# Substitutions in an antibody Fv modelled against a phage head-tail adapter protein

The target is a phage head-tail adapter protein from Moraxellaceae.

Target sequence: MARISRNQLKTPIHIIRAAPPTRSKTGAEIKGKTTAIPAFCELLPVSSRDFIEAKAQGTSIDAKMHLDYEMDIRHTDHIEVLDGSNMLYEVIGLMPVPQDNKKIIIAKAIYR

Starting Fv, with heavy (HC) and light (LC) chains each numbered sequentially: VH: QVQLVQSGAEVKKPGASVKVSCKASGYTSTGAIINWVRQAPGQGLEWMGLIAANSGTTNYAQKLQGRVTMTTDTSTSTAYMELRSLRSDDTAVYYCARLEHADLREYWGQGTLVTVSS VL: DIQMTQSPSSLSASVGDRVTITCKASQNIKLYLGWYQQKPGKAPKRLIYSADNLESGVPSRFSGSGSGTEFTLTISNLQPEDFATYYCQQTQTFPYTFGQGTKLEIK

Backbone model:
């Protein structure tokens, strides 16, 4: 048995958020600063149903995560998973589940 | 708007244990990451570990692994750090630092002096 | 572990001066760096997070820059209340190591 699967295991992440751009007095665009917000998620297996549902919606899924319901995660955020591979993900689906005190995140890897 | 109050100073003998508390007041969410940081007299800051308040997930500095336990009690908004098998070089001020996810601010307790002497 | 090396270890400057404190990481830590101020007998206070974001309530004479392995805290128009020790901390990888500190004395 190489790995114990438990809901109590939490994966360290950074939520990566860019501030909206602003403009200088001359009208030039100023890039917003990037903030890294430390958090923990539950990294879940992507099921056959998850894969089929993403495909039906014209997209793909590389990761499924649970976050605390009170976490202010946004569709424009990225998530870096700090598990050694440090894969960067974009949020493609966000489903609040208040009855379970969680948010379900559907994410696509950003390959470089 | 969040305030952290730590338990009072302690004097311990080598081999004993200490449990420092860190009570939060004025916060509005259960989401937070609580870091524990210590500072020996005249020395710099040393990160000891952290705990995620809502899940209880921990990560400890390797040098303290096996000697430290961090816990939370959500009913009292209190975090605890227990350090066992105390040695004289554990003499330090122990701080809790809470990153509150609701406002993304970092709040610090006042520090707790732990003195380990024979 | 990621080593964080600050320079200088200490410095003296006059009110109104501009000072620069450098922090070098032994590995790429991207933007995952914070700057802290600590006055004698007090808890540390975060000044800057994510390399260049100024914490709410911190005077604009403080600024941070850098990414990757080299980071800089700059204090312009130095004030008497800026007398303190300054620390950097990386938050890329556990353990979240601090630099050894820089003591700033104001003449």
């Amino acid at each position: 048995m190489a790995r114990i699967s438990r809901n109590q295991l939490k994966t360290p992440i950074h939520i990566i958020r860019a501030a909206p751009p602003t403009r200088s007095k001359t009208g030039a665009e100023i890039k917003g600063k990037t903030t890294a917000i430390p958090a923990f998620c539950e990294l879940l297996p992507v099921s056959s149903r998850d894969f089929i549902e993403a495909k039906a919606q014209g997209t793909s899924i590389d990761a499924k995560m649970h976050l605390d319901y009170e976490m202010d995660i946004r569709h424009t955020d990225h998530i870096e998973v700090l598990d050694g591979s440090n894969m960067l993900y974009e949020v493609i689906g966000l489903m609040p589940v208040p009855q379970d005190n969680k948010k379900i995140i559907i994410a696509k890897a950003i390959y470089r | 708007q969040v305030q952290l109050v730590q338990s009072g100073a302690e004097v311990k003998k080598p081999g004993a244990s200490v449990k420092v508390s860190c009570k939060a007041s004025g916060y509005t969410s259960t989401g937070a990451i609580i870091n524990w940081v210590r500072q020996a007299p005249g020395q710099g800051l040393e990160w000891m570990g952290l705990i995620a308040a809502n899940s209880g997930t921990t990560n400890y500095a390797q040098k303290l692994q096996g000697r430290v336990t961090m816990t939370t009690d959500t009913s009292t908004s209190t975090a605890y750090m227990e350090l066992r098998s105390l040695r004289s070089d554990d003499t330090a001020v122990y701080y809790c630092a809470r990153l509150e996810h609701a406002d993304l601010r970092e709040y610090w307790g006042q520090g707790t002096l732990v003195t380990v002497s024979s | 572990d990621i080593q964080m090396t600050q320079s200088p270890s200490s410095l003296s400057a006059s009110v109104g001066d501009r000072v620069t404190i450098t922090c070098k990481a032994s590995q790429n830590i991207k933007l995952y760096l914070g700057w802290y101020q600590q006055k004698p007998g007090k808890a540390p206070k975060r000044l800057i997070y994510s390399a260049d974001n100024l914490e709410s309530g911190v005077p604009s004479r403080f600024s941070g820059s850098g990414s990757g392995t080299e980071f800089t805290l700059t204090i312009s128009n130095l004030q008497p209340e800026d007398f303190a020790t300054y620390y950097c901390q990386q938050t890329q990888t556990f353990p979240y190591t601090f630099g050894q500190g820089t003591k700033l004395e104001i003449k």

All structures and binding outcomes described here are computed predictions, not measurements.

## 1. HC A52→L

With HC A52→L in place, the target is predicted to be engaged far less well than by the template (the best design so far, here the starting Fv). HC A52, in CDR-H2, rests against target F40. Leucine keeps that contact but adds no new partner, while HC H101 in CDR-H3 loses its packing against target A39. The larger side chain may fit only by displacing the neighbouring interface. Alanine is retained.

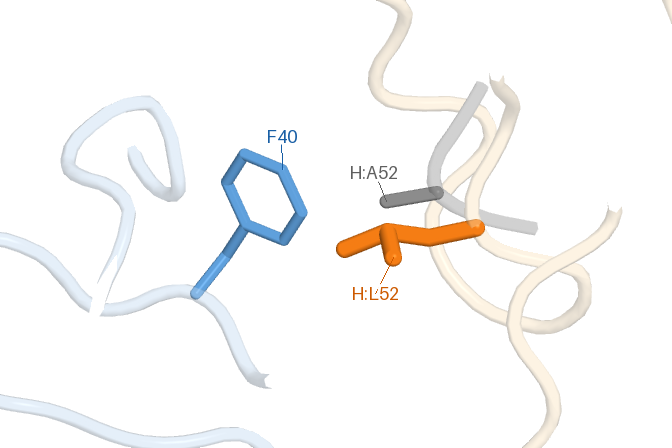
HC A52→L beside target F40, with the old side chain in gray, the new one in orange and the target in blue. Dashes in these pictures mark polar contacts in a single prediction; the text counts only contacts that most of the models share.

## 2. LC L31→I, S50→A, T91→S and F94→M

As long as LC L31→I, S50→A, T91→S and F94→M are included, the binder is expected to underperform the template. Isoleucine at LC 31 in CDR-L1 meets target T34 as leucine does. In CDR-L2, LC A50 still lies against target T35 but, lacking a hydroxyl, gives up the hydrogen bond to the backbone of target A36.

In CDR-L3, the backbone hydrogen bond from LC 91 to target H14 fades to a marginal contact, and LC M94 trades phenylalanine's packing on target P12 for a glancing approach to target F40. Any of these losses could contribute, and none of the substitutions is kept.

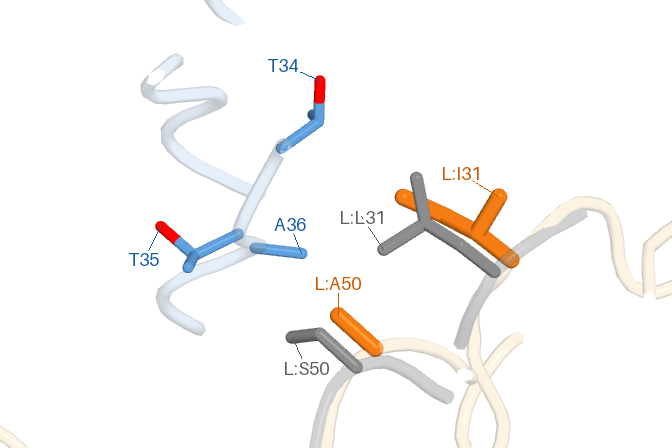
LC S50→A and L31→I with target T34, T35 and A36.

## 3. HC T30→S

The prediction for HC T30→S is that binding is essentially flat. HC T30, in CDR-H1, hydrogen-bonds to target E70 through both backbone and side chain. Serine preserves the hydroxyl and its bond, although the backbone bond disappears. Neither that bond nor the threonine methyl appears to matter much, and the template is unchanged.

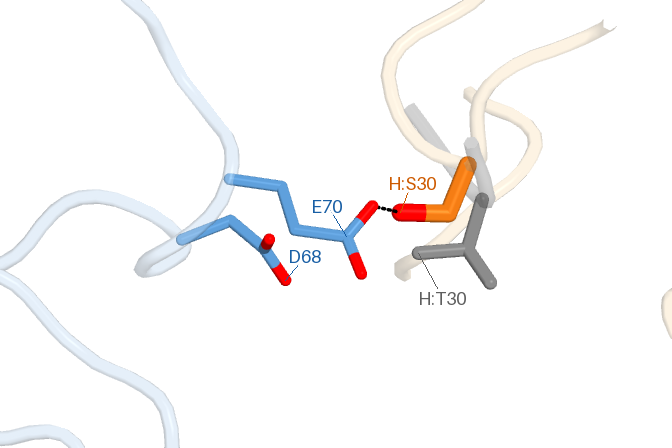
HC T30→S with target D68 and E70.

## 4. LC S50→G

Compared with the template, LC S50→G produces far looser predicted binding. Serine sits against target T35 and hydrogen-bonds to the backbone of target A36, whereas glycine does neither and only grazes target T34. LC L31 also loses its hold on target T34. Together with the alanine variant in step 2, this suggests that a small hydroxyl-bearing side chain helps seat the LC along this target strand. Serine stays.

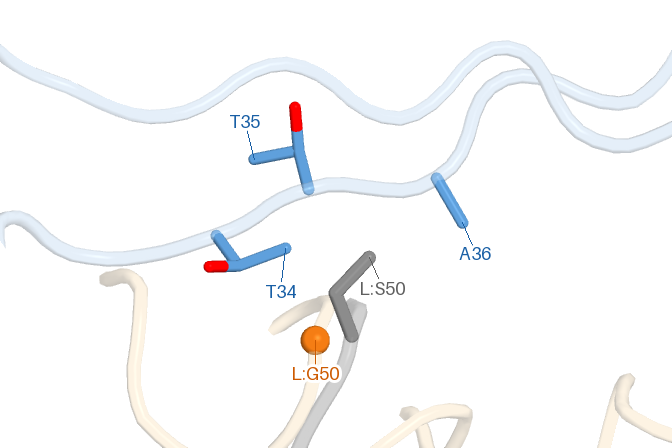
LC S50→G with target T34, T35 and A36.

## 5. LC N53→F, Q92→N, F94→W and Y96→T

With LC N53→F, Q92→N, F94→W and Y96→T in place, modelled engagement of the target is far poorer than with the template. In CDR-L2, LC F53 still leans on target K33 but cannot reproduce asparagine's hydrogen bond to the backbone of target T34. The adjacent LC D52 loses its backbone bond to target K33, and HC H101 comes away from target A39.

In CDR-L3, LC 92 remains at the fringe of the interface, LC W94 reaches target F40 as well as P12, and neither residue at LC 96 makes a lasting contact. The lost hydrogen bonds are a plausible cause, although this step does not isolate them. The set is discarded.

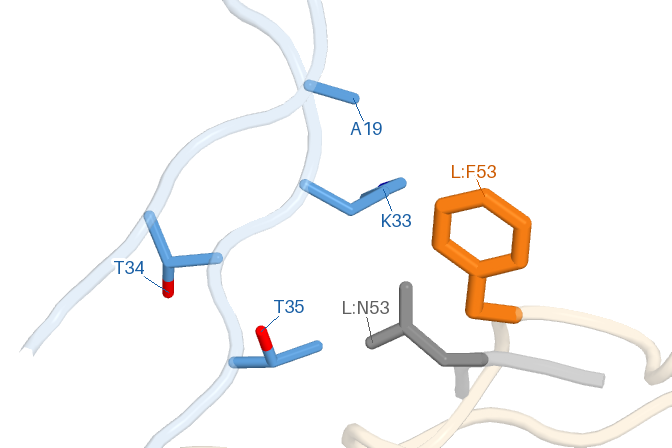
LC N53→F with target A19, K33, T34 and T35.

## 6. HC T57→E with LC L31→N, Y49→E and D52→N

A binder that includes HC T57→E with LC L31→N, Y49→E and D52→N is predicted to underperform the template. In CDR-H2, HC E57 keeps threonine's contacts with target K10 and F40. The framework residue LC E49 still meets target T35, and LC N52 preserves both the packing and the backbone bond to target K33. LC N31 exchanges nonpolar contact with target T34 for a hydrogen bond.

With so much preserved, the contacts do not readily explain the decline. One possibility is the cost of stripping water from the newly introduced polar and charged groups. The template stands.

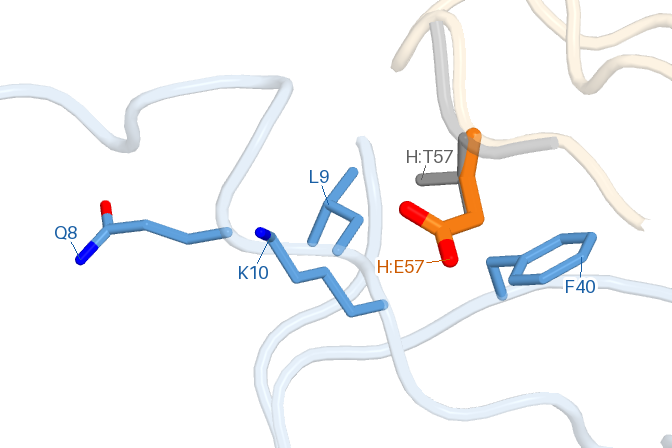
HC T57→E with target Q8, L9, K10 and F40.

## 7. HC S55→N

For HC S55→N, predicted binding is sharply down. HC S55, in CDR-H2, has no persistent partner in the template, and asparagine merely brushes target K10. These contacts do not account for so large an effect; a change in the loop's preferred shape is conceivable. The substitution is dropped.

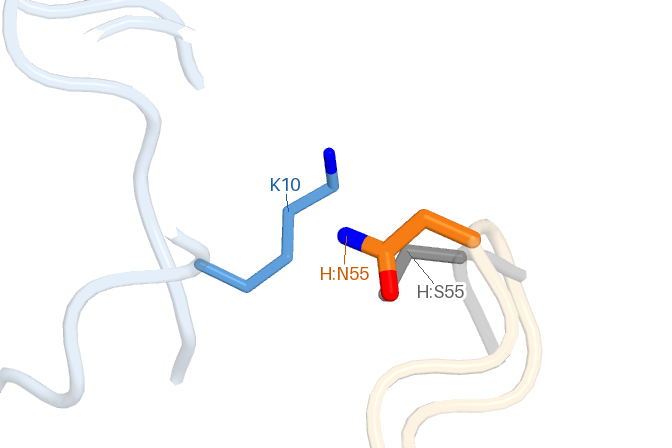
HC S55→N with target K10.

## 8. HC T57→G

Relative to the template, HC T57→G gives much looser computed binding. Threonine lies against target K10 and F40, but the glycine variant cannot be placed reliably on the target, so its contacts are unknown. Glycine removes the packing surface and frees the backbone, either of which could unsettle CDR-H2. Glutamate keeps both contacts in step 6, consistent with a need for side-chain carbon here. Threonine is retained.

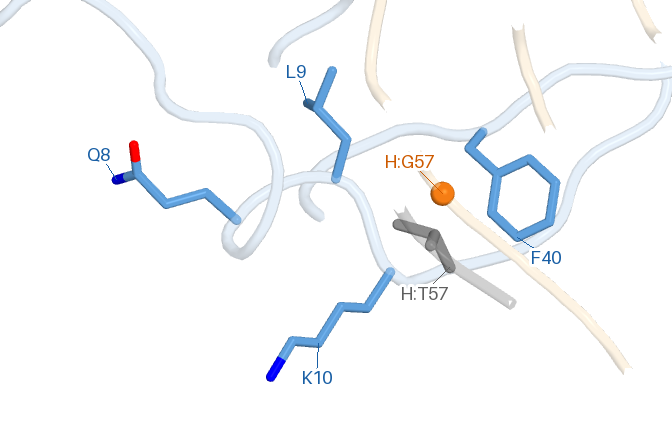
HC T57→G with target Q8, L9, K10 and F40.

## 9. LC L31→Y

With LC L31→Y in place, the target is expected to be engaged far less well than by the template. Leucine rests on target T34, while the tyrosine variant yields no dependable binding geometry. Tyrosine introduces both a rigid ring and a terminal hydroxyl, which is costly to bury without a partner. This step alone cannot show which feature is responsible, and the substitution is not carried forward.

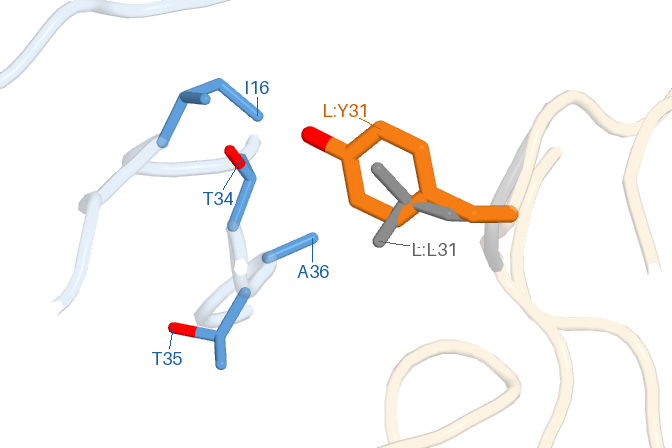
LC L31→Y with target I16, T34, T35 and A36.

## 10. HC L104→F with LC Y32→L, D52→N and Y96→R

As long as HC L104→F and LC Y32→L, D52→N and Y96→R are included, predicted binding falls far short of the template's. The variant's position on the target is uncertain, so only the original contacts can be read. LC Y32, in CDR-L1, lies against target H14, I16 and A36 and hydrogen-bonds to target E80. HC L104, in CDR-H3, meets target I37, LC D52 engages target K33, and LC Y96 has no stable target partner.

Leucine at LC 32 supplies neither the flat ring nor the hydroxyl, making it a reasonable suspect, but the other substitutions may also contribute. All are discarded.

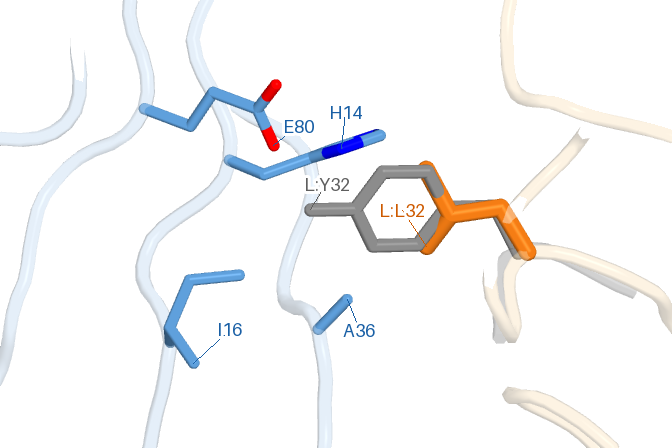
LC Y32→L, with the variant superposed on the template's pose, beside target H14, I16, A36 and E80.

## 11. LC N53→L

The prediction for LC N53→L is that binding is steeply down. Asparagine packs against target K33 and hydrogen-bonds to the backbone of target T34; with leucine, no trustworthy arrangement of the complex emerges. Leucine is similar in size but, like phenylalanine in step 5, has no polar side-chain group. Both results suggest that the amide is needed to pair with the target backbone. Asparagine stays.

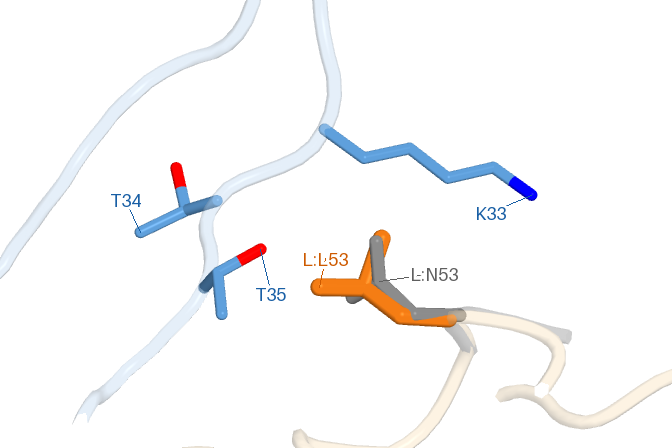
LC N53→L, with the variant superposed on the template's pose, beside target K33, T34 and T35.

## 12. LC Q92→R

Compared with the template, LC Q92→R produces tighter predicted binding. Glutamine at this CDR-L3 position only skims target H14, E80, L82 and N86. Arginine, longer and positively charged, forms a salt bridge with target E80, which already engages LC K30 and Y32. The new charge pair apparently outweighs the loss of contact between LC Y32 and target I16. This variant becomes the template.

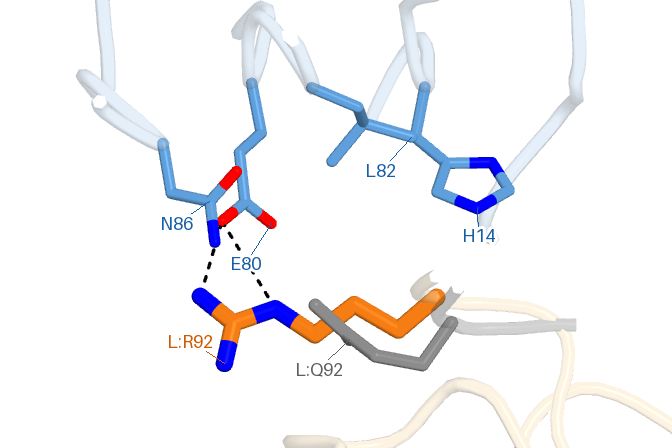
LC Q92→R with target H14, E80, L82 and N86.

## 13. HC G31→S, H101→Q and A102→K with LC L31→F

With HC G31→S, H101→Q and A102→K and LC L31→F in place, the target is predicted to be engaged better than by the template. In CDR-H3, HC K102 lies along target E70 and forms a salt bridge with it, where alanine has no consistent contact. HC Q101 preserves histidine's hydrogen bond to the backbone of target P38 and its packing against target M71. In CDR-H1, HC S31 comes just within reach of target E70 and M71, unlike glycine.

LC F31 extends leucine's contact with target T34 to include target I16, T35 and A36, and HC L104 also gains target T35. The contrast with step 9 points to tyrosine's hydroxyl, rather than its ring, as the liability, although the surrounding sequences differ. The salt bridge and the broader packing are both plausible contributors, but neither is isolated. All four substitutions enter the template.

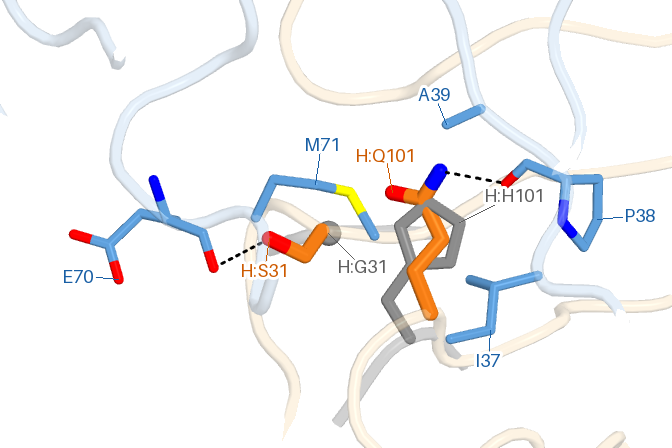
HC H101→Q and G31→S with target I37, P38, A39, E70 and M71.

## 14. HC I33→L

With HC I33→L included, the binder is expected to track the template closely. HC I33, in CDR-H1, contacts target F40 in the starting Fv but target P38 in the current template. Leucine reaches both, without evident benefit. The two isomers seem to serve this hydrophobic patch about equally, and isoleucine is kept.

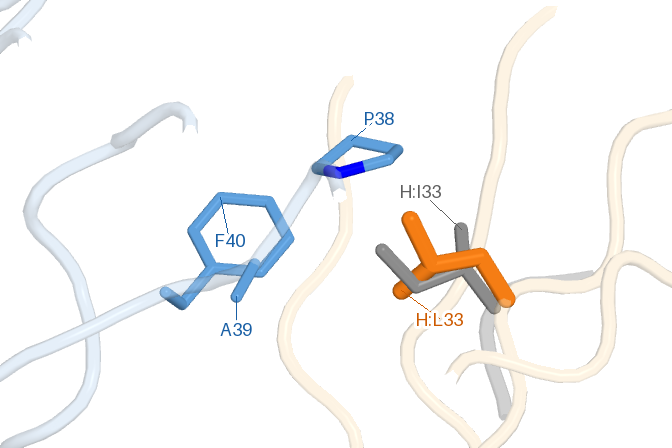
HC I33→L with target P38, A39 and F40.

## 15. HC A53→V

For HC A53→V, computed binding is about flat. Neither alanine nor valine at this CDR-H2 position makes sustained contact with the target, so the added methyl groups probably lie outside the interface. The template is unchanged.

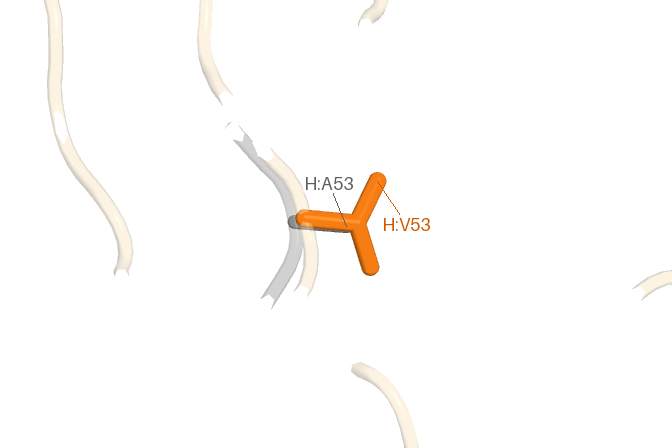
HC A53→V, with no target residue near enough to be drawn.

## Final design and interface preferences

The best design overall is the template from step 13, which carries HC G31→S, H101→Q and A102→K with LC L31→F and Q92→R. It is predicted to bind far better than the starting Fv, and its interface is modelled with confidence.

Final sequence: VH: QVQLVQSGAEVKKPGASVKVSCKASGYTSTSAIINWVRQAPGQGLEWMGLIAANSGTTNYAQKLQGRVTMTTDTSTSTAYMELRSLRSDDTAVYYCARLEQKDLREYWGQGTLVTVSS VL: DIQMTQSPSSLSASVGDRVTITCKASQNIKFYLGWYQQKPGKAPKRLIYSADNLESGVPSRFSGSGSGTEFTLTISNLQPEDFATYYCQQTRTFPYTFGQGTKLEIK

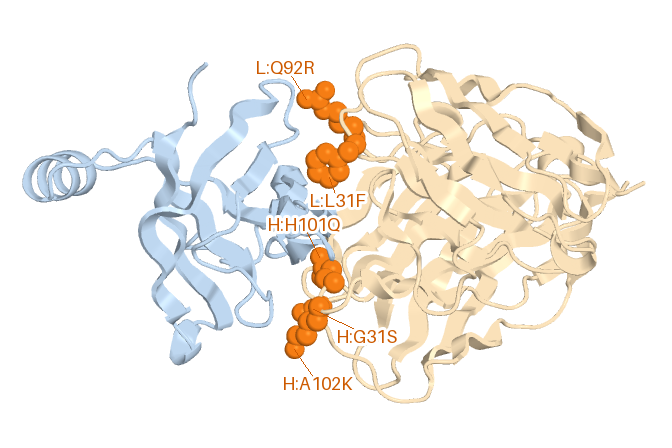
The final complex, with the target in pale blue, the binder in pale orange and the side chains that differ from the start as orange spheres.

Along target K33 to P38, the predictions favor hydrogen bonds to the backbone, supplied by a small hydroxyl at LC 50, an amide at LC 53 and glutamine or histidine at HC 101. Hydrophobic and aromatic side chains surround these bonds: LC F31, Y32 and Y49, and HC L99 and L104. Around target F40, the preferred arrangement combines a small residue at HC 52 with HC L50, HC T57 and LC F94, while nearby HC 33 accepts isoleucine or leucine.

At the target's acidic residues, the predictions favor complementary partners. LC K30 and R92 form salt bridges with target E80, and HC N54 hydrogen-bonds to target D68. HC K102 pairs with target E70, although its benefit is seen only in combination.

The predictions argue against glycine at LC 50 or HC 57, nonpolar replacements for LC N53, leucine at HC 52, tyrosine at LC 31 and asparagine at HC 55. Overall, they favor a binder that preserves its hydrogen bonds to the target backbone and its close fit at target F40, while placing positive charges within reach of the target's glutamates.